The target, the GOLD domain of the Aedes aegypti protein real-time: HHGLYKSVDLKPGQMFELVIKNTDPKSVLTWDIDVLKNDILFALYRTDKDLEQSFNDSFSSVFDNADMKEGVHYTRLEEKVRCKPKEGVQGSHEMATAGTYVLQWMCPPSCDGPAQLMYFHEILSSANYKGSMTSLQSGFSSNSLQSR

The starting minibinder, 63 residues: GKEEAVEDMEEVLRMLEGVAGEEEAIERAKSLIEALKEEKELNIQIVVDFRFVVRGAQRRLAR

Co-folded model of the target and the binder:
């Protein structure tokens, strides 16, 4: 459990969303997902419209709450990913088109009980990549060198 | 800039080279550093790919 990761617990059908407004076409959105219990569905969306960040554990998406329809007001950028316990999921997306991006994690409604996950996300650009490298070096901490 | 990123990545590579059993990750990380050196300016996707390679190895080490 790394200090930069954040913990989320989701009941079946419940989702957690992050709303990211981007105007830098050379920036790259990255994510790292560790599922601790049950399965999580992960999706990435984009819209031209403004959205408010959700602060509640929600059973309706930020898009549903804004009366938006997929394919009309927003689009999914990649295939949904089913994230399972003990399987790390990493991904990235170049945010070449200005707009609002939404990272969505959902516990499938068919789950037997709550899901638990840890996540970490970054937006990387030429201006801010050094923090990411420093964080990477610290992952070898506790006197870094390990013999075989 | 690009040159500073290469230096940072090479420092991380030296740390990764101390991890047993990660020969494939080490080779991939080296390849990404060489790819960045061939770029005219900083290519953030290469930095992201490098970070993923190293994070993968770190995750396996921590298991």
């Amino acid at each position: 459990h790394h200090g930069l990761y954040k913990s989320v617990d989701l009941k079946p059908g419940q989702m957690f969303e992050l709303v990211i407004k981007n105007t830098d076409p050379k920036s790259v959105l990255t994510w790292d997902i560790d599922v601790l219990k049950n399965d999580i569905l992960f999706a990435l969306y984009r819209t031209d419209k403004d959205l408010e960040q959700s602060f509640n554990d929600s059973f309706s998406s930020v898009f549903d709450n804004a009366d938006m329809k997929e394919g009309v007001h927003y689009t999914r950028l990649e295939e949904k990913v089913r994230c399972k316990p003990k399987e790390g999921v990493q991904g990235s997306h170049e945010m070449a088109t200005a707009g609002t991006y939404v990272l969505q994690w959902m516990c499938p409604p068919s789950c037997d009980g709550p899901a638990q996950l840890m996540y970490f996300h970054e937006i990387l650009s030429s201006a801010n990549y050094k923090g990411s490298m420093t964080s990477l070096q610290s992952g070898f901490s506790s006197n870094s060198l390990q013999s075989r | 800039g690009k040159e500073e990123a290469v230096e940072d990545m090479e420092e991380v590579l030296r740390m990764l080279e101390g991890v047993a059993g990660e020969e494939e990750a080490i080779e991939r990380a080296k390849s990404l550093i060489e790819a960045l050196k061939e770029e005219k300016e900083l290519n953030i996707q290469i930095v992201v790919d490098f970070r993923f390679v190293v994070r993968g190895a770190q995750r396996r080490l921590a298991r």

The site spanned target strands carrying Val28, Thr30, Asp32, Gln90 to Ser92 and Glu122, and a largely helical target stretch presenting Tyr129, Met133, Leu136 and Phe140. The binder's first helix lay along that stretch, and its third helix reached both surfaces. All structures were modelled and all binding effects predicted from them; nothing was measured.

The first design put isoleucine in place of Phe52, a third-helix residue lying against target Gln90, Gly91 and Ser92. The complex was predicted to form about as readily, so the start remained the running best. Isoleucine touched only target Gln90, adding a backbone hydrogen bond. The ring appeared dispensable.

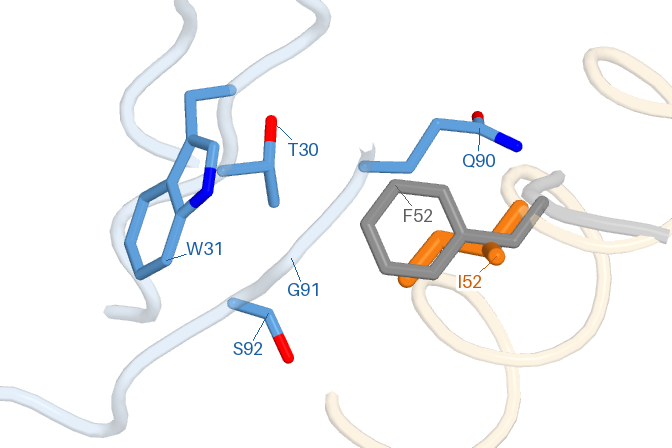
Isoleucine (orange) in place of Phe52 (gray), with target residues including Gln90, Gly91 and Ser92 in blue. Throughout, dashed lines are the polar contacts of just the one model drawn; the text goes by what most predictions agree on, which may be fewer bonds.

Next came threonine in place of Val48, which touched target Val28 and Thr30, and tryptophan in place of Phe52. Predicted binding went down. The binder could not be placed reliably, leaving no contacts to read. Added polarity at 48 or bulk at 52 may have suited the strands poorly.

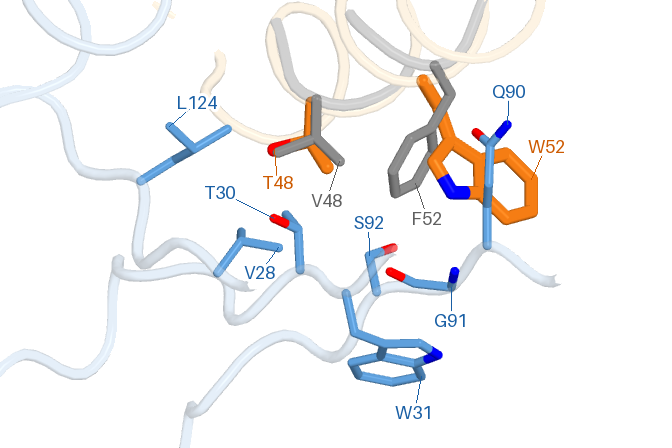
Threonine in place of Val48 and tryptophan in place of Phe52, with target Val28, Thr30 and Gln90.

The third design had tyrosine in place of Val19, a loop residue beside target Phe140, and asparagine in place of Ile44, nestled among target Val28, Leu124, Ser125 and Tyr129. Against the running best, the prediction was worse. No dependable binding arrangement emerged. A polar amide in that mostly hydrophobic patch was a plausible cause, though the tyrosine could have contributed.

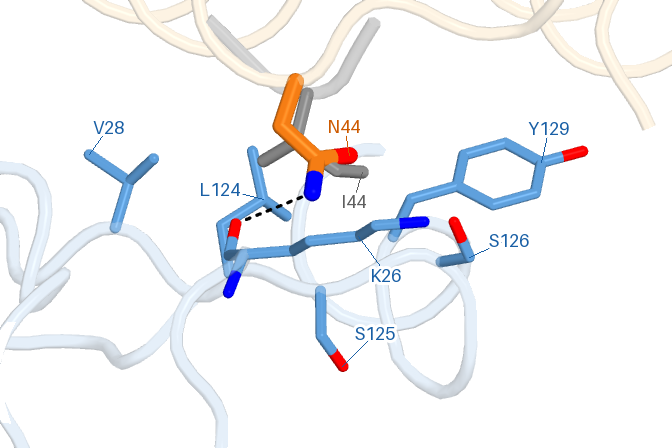
Asparagine in place of Ile44, with target Val28, Leu124 and Tyr129.

Glutamine in place of Met15 was paired with arginine in place of Gln58. Both old residues touched target Phe140; the methionine also met target Gln137, while Gln58 hydrogen-bonded to the backbone of target Leu136. The complex was expected to form about as readily, and the pair was dropped. Both new residues still reached Phe140, perhaps making the loss of those other contacts tolerable.

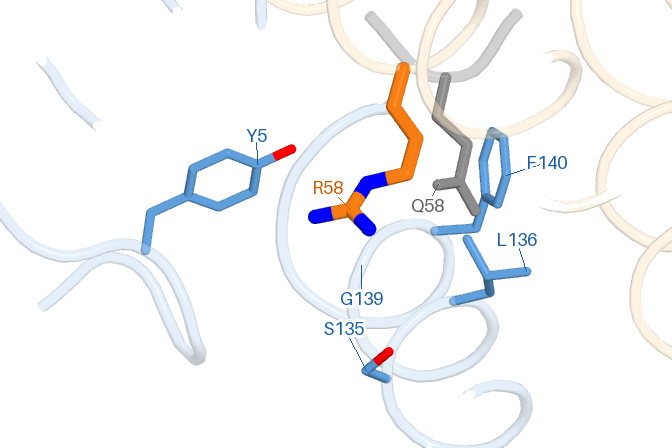
Arginine in place of Gln58, with target Leu136, Gly139 and Phe140.

Then came leucine in place of Glu11, which grazed target Gln137, and serine in place of Gln45, which hydrogen-bonded to target Ser92. Predicted binding stayed put, as did the running best. The binder shifted: leucine met target Phe140, while the shorter serine held no lasting contact. Gains and losses may have cancelled.

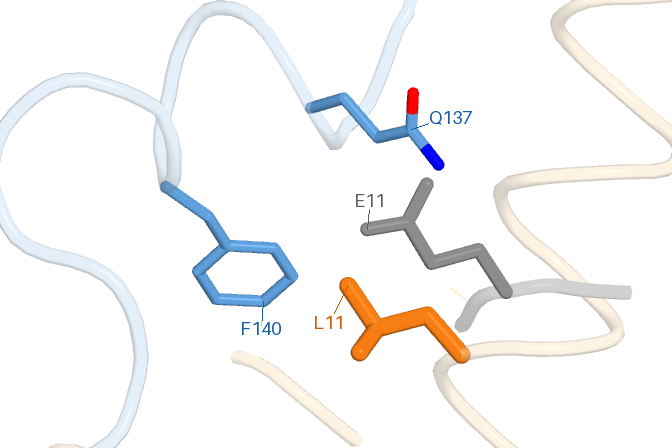
Leucine in place of Glu11, with target Gln137 and Phe140 and the old binder overlaid on the new pose.

The sixth design put valine in place of Ala5 and isoleucine in place of loop residue Leu42, both neighbours of target Tyr129. It was computed as equivalent to the running best and set aside. Both replacements still touched Tyr129, suggesting some tolerance for hydrophobic shape there.

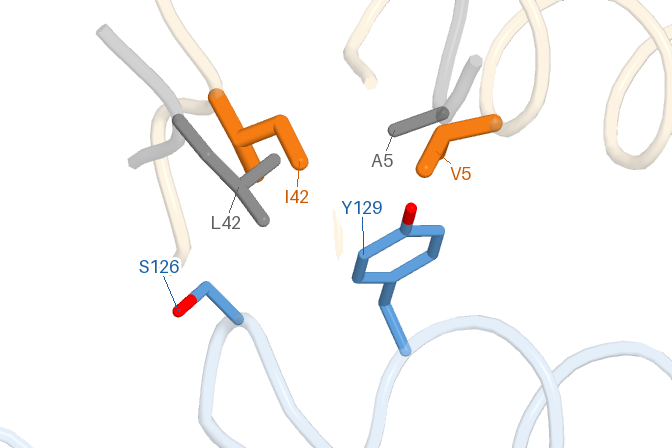
Valine in place of Ala5 and isoleucine in place of Leu42, with target Ser126 and Tyr129.

Glutamine in place of Met15 returned alongside lysine in place of Arg51, which formed a salt bridge with target Glu122 and touched target Ser132 and Leu136. The complex was predicted to form more readily, and this became the running best. Lysine kept the bridge and the Leu136 contact, and glutamine met target Phe140. No new contact explained the gain, and neither replacement was tested alone.

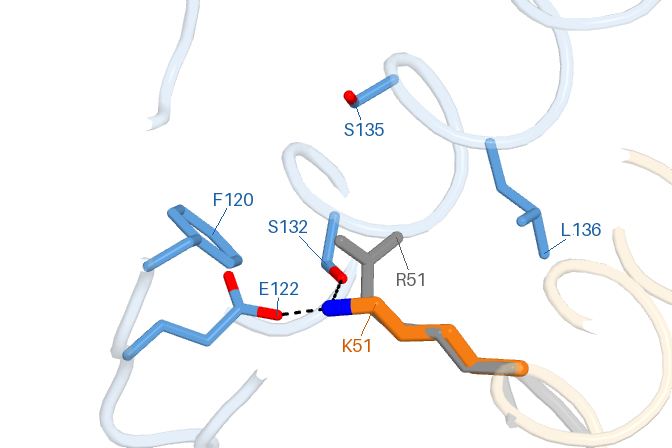
Lysine in place of Arg51, with target Glu122, Ser132 and Leu136.

On this background, isoleucine in place of Phe52 was tried again, opposite target Gln90 to Ser92. Predicted binding went up, and the replacement was kept. Isoleucine again made its backbone hydrogen bond to target Gln90, and binder Arg55 gained contact with target Phe120. The smaller side chain may have fitted the strand better, but its benefit apparently depended on the preceding replacements.

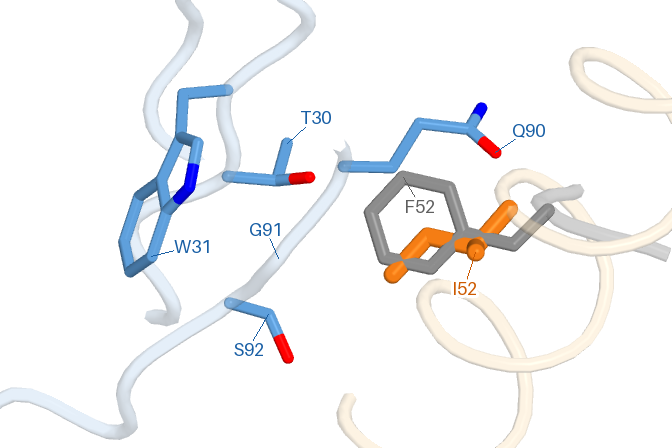
Isoleucine in place of Phe52, with target Thr30 and Gln90 to Ser92.

The ninth design put leucine in place of Val47, which brushed target Tyr129 and Met133, and asparagine in place of Val54, which rested on target Leu136 and Phe140. The prediction was far worse than for the running best. The binder's placement became uncertain. Burying an amide against hydrophobic residues was a likely cost, though crowding by leucine could not be excluded.

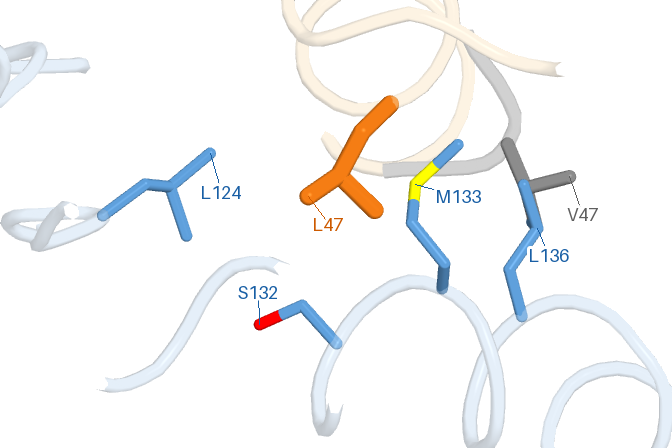
Leucine in place of Val47, with target Met133 and Leu136 and the old binder overlaid on the new pose.

Next were tyrosine in place of Arg55, then salt-bridged to target Asp32, and leucine in place of Gln58, the partner of target Leu136's backbone. The modelled complex would probably form less readily, so neither was kept. Tyrosine touched target Leu4, Phe120 and Leu136, and leucine touched target Gly139 and Phe140. This packing may not have repaid the lost salt bridge and hydrogen bond.

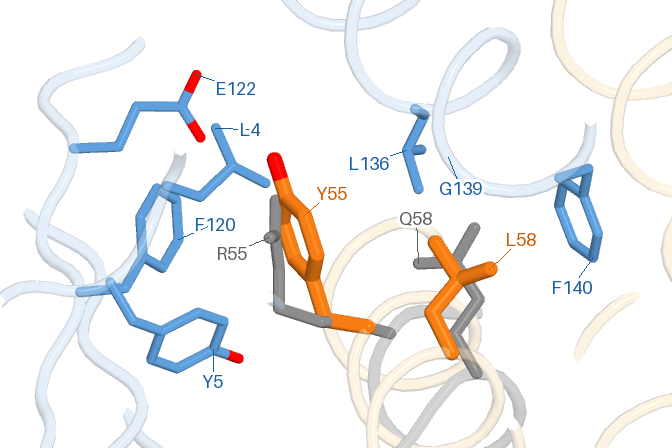
Tyrosine in place of Arg55 and leucine in place of Gln58, with target Phe120, Leu136 and Phe140.

Glutamate in place of Ile52 changed the residue facing target Gln90. Predicted binding went down. Glutamate retained the Gln90 contacts and added a hydrogen bond to target Ser92, which perhaps did not cover the cost of partly burying a charge.

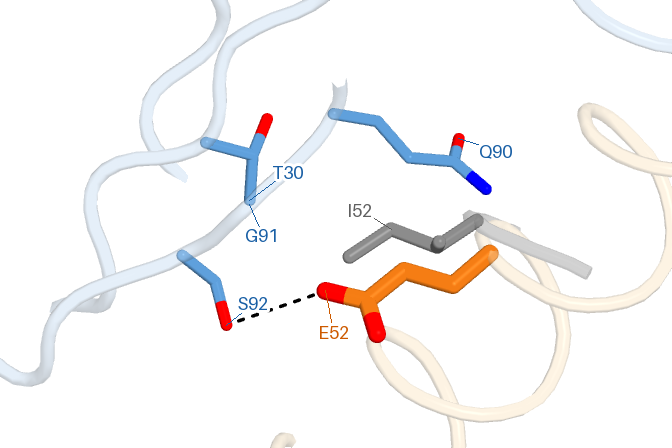
Glutamate in place of Ile52, with target Gln90 and Ser92.

The twelfth design put alanine in place of Lys51, which paired with target Glu122 and touched target Leu124, Ser132, Met133 and Leu136. It was computed as equivalent to the running best, and lysine stayed. Alanine only skimmed the target helix, while binder Asp8, Glu11 and Val47 picked up contacts. The salt bridge therefore seemed inessential.

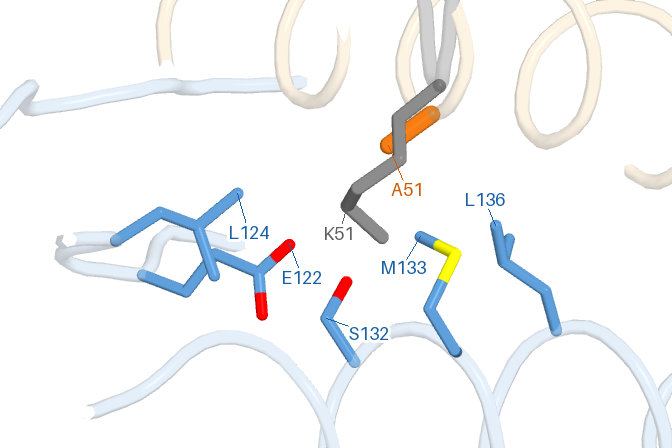
Alanine in place of Lys51, with target Glu122, Met133 and Leu136.

Proline in place of Leu42, which touched target Ser126 and Tyr129, came with methionine in place of Gln58, beside target Leu136, Gly139 and Phe140. The complex was predicted to form far more readily, and both were carried forward. Proline retained Ser126, methionine retained Phe140, and binder Asp8 gained a hydrogen bond to target Gln137. Proline may have stiffened the loop before the third helix, or flexible methionine may have suited the aromatic ring; their effects were not separated.

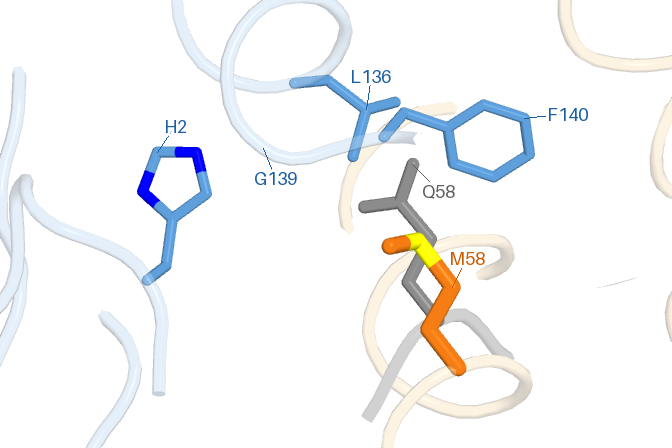
Methionine in place of Gln58, with target Leu136, Gly139 and Phe140.

Leucine in place of Ala29, a second-helix residue without steady target contact, accompanied phenylalanine in place of Ile52, which touched target Gln90 and Gly91. Predicted binding went down sharply. Leucine stayed off the target. The ring additionally reached target Thr30 and Ser92, but binder Asp8 and Gln45 lost their hydrogen bonds to the target. Either larger side chain could have disturbed how the helices sat.

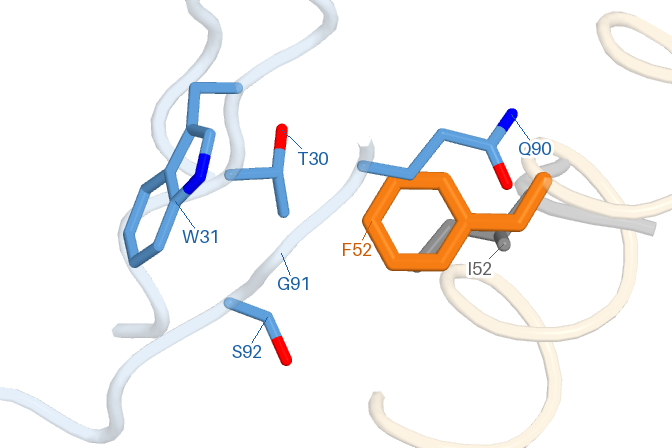
Phenylalanine in place of Ile52, with target Thr30 and Gln90 to Ser92.

The overall best carried Gln15, Pro42, Lys51, Ile52 and Met58, had a confidently modelled interface, and was predicted to bind far better than the start: GKEEAVEDMEEVLRQLEGVAGEEEAIERAKSLIEALKEEKEPNIQIVVDFKIVVRGAMRRLAR

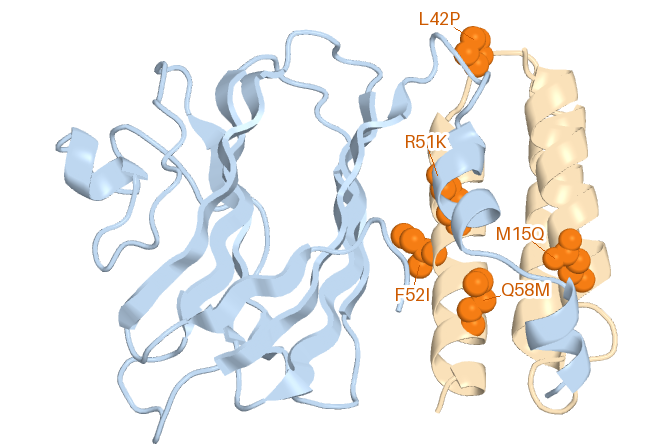
The final complex, with the target pale blue, the binder pale orange and the changed side chains as orange spheres.

The predictions favored a largely hydrophobic face on the binder's third helix: Ile44 and Val48 against target Val28 and Leu124, and Phe50, Val54 and Met58 along target Met133, Leu136 and Phe140. Binder Ala5, Met9 and Val12 added packing from the first helix. At binder position 52 they favored compact, uncharged isoleucine once Gln15 and Lys51 were present, and Pro42 with Met58 gave the largest step. Binder Lys51, Arg59 and Arg63 paired with target Glu122, Asp32 and Asp34, although alanine was tolerated at 51.

They disfavored glutamate at 52, and designs with polar residues at 44, 48 or 54 or an aromatic ring introduced at 52, though each of those carried a second replacement. Extra contacts alone did not reliably improve predicted binding.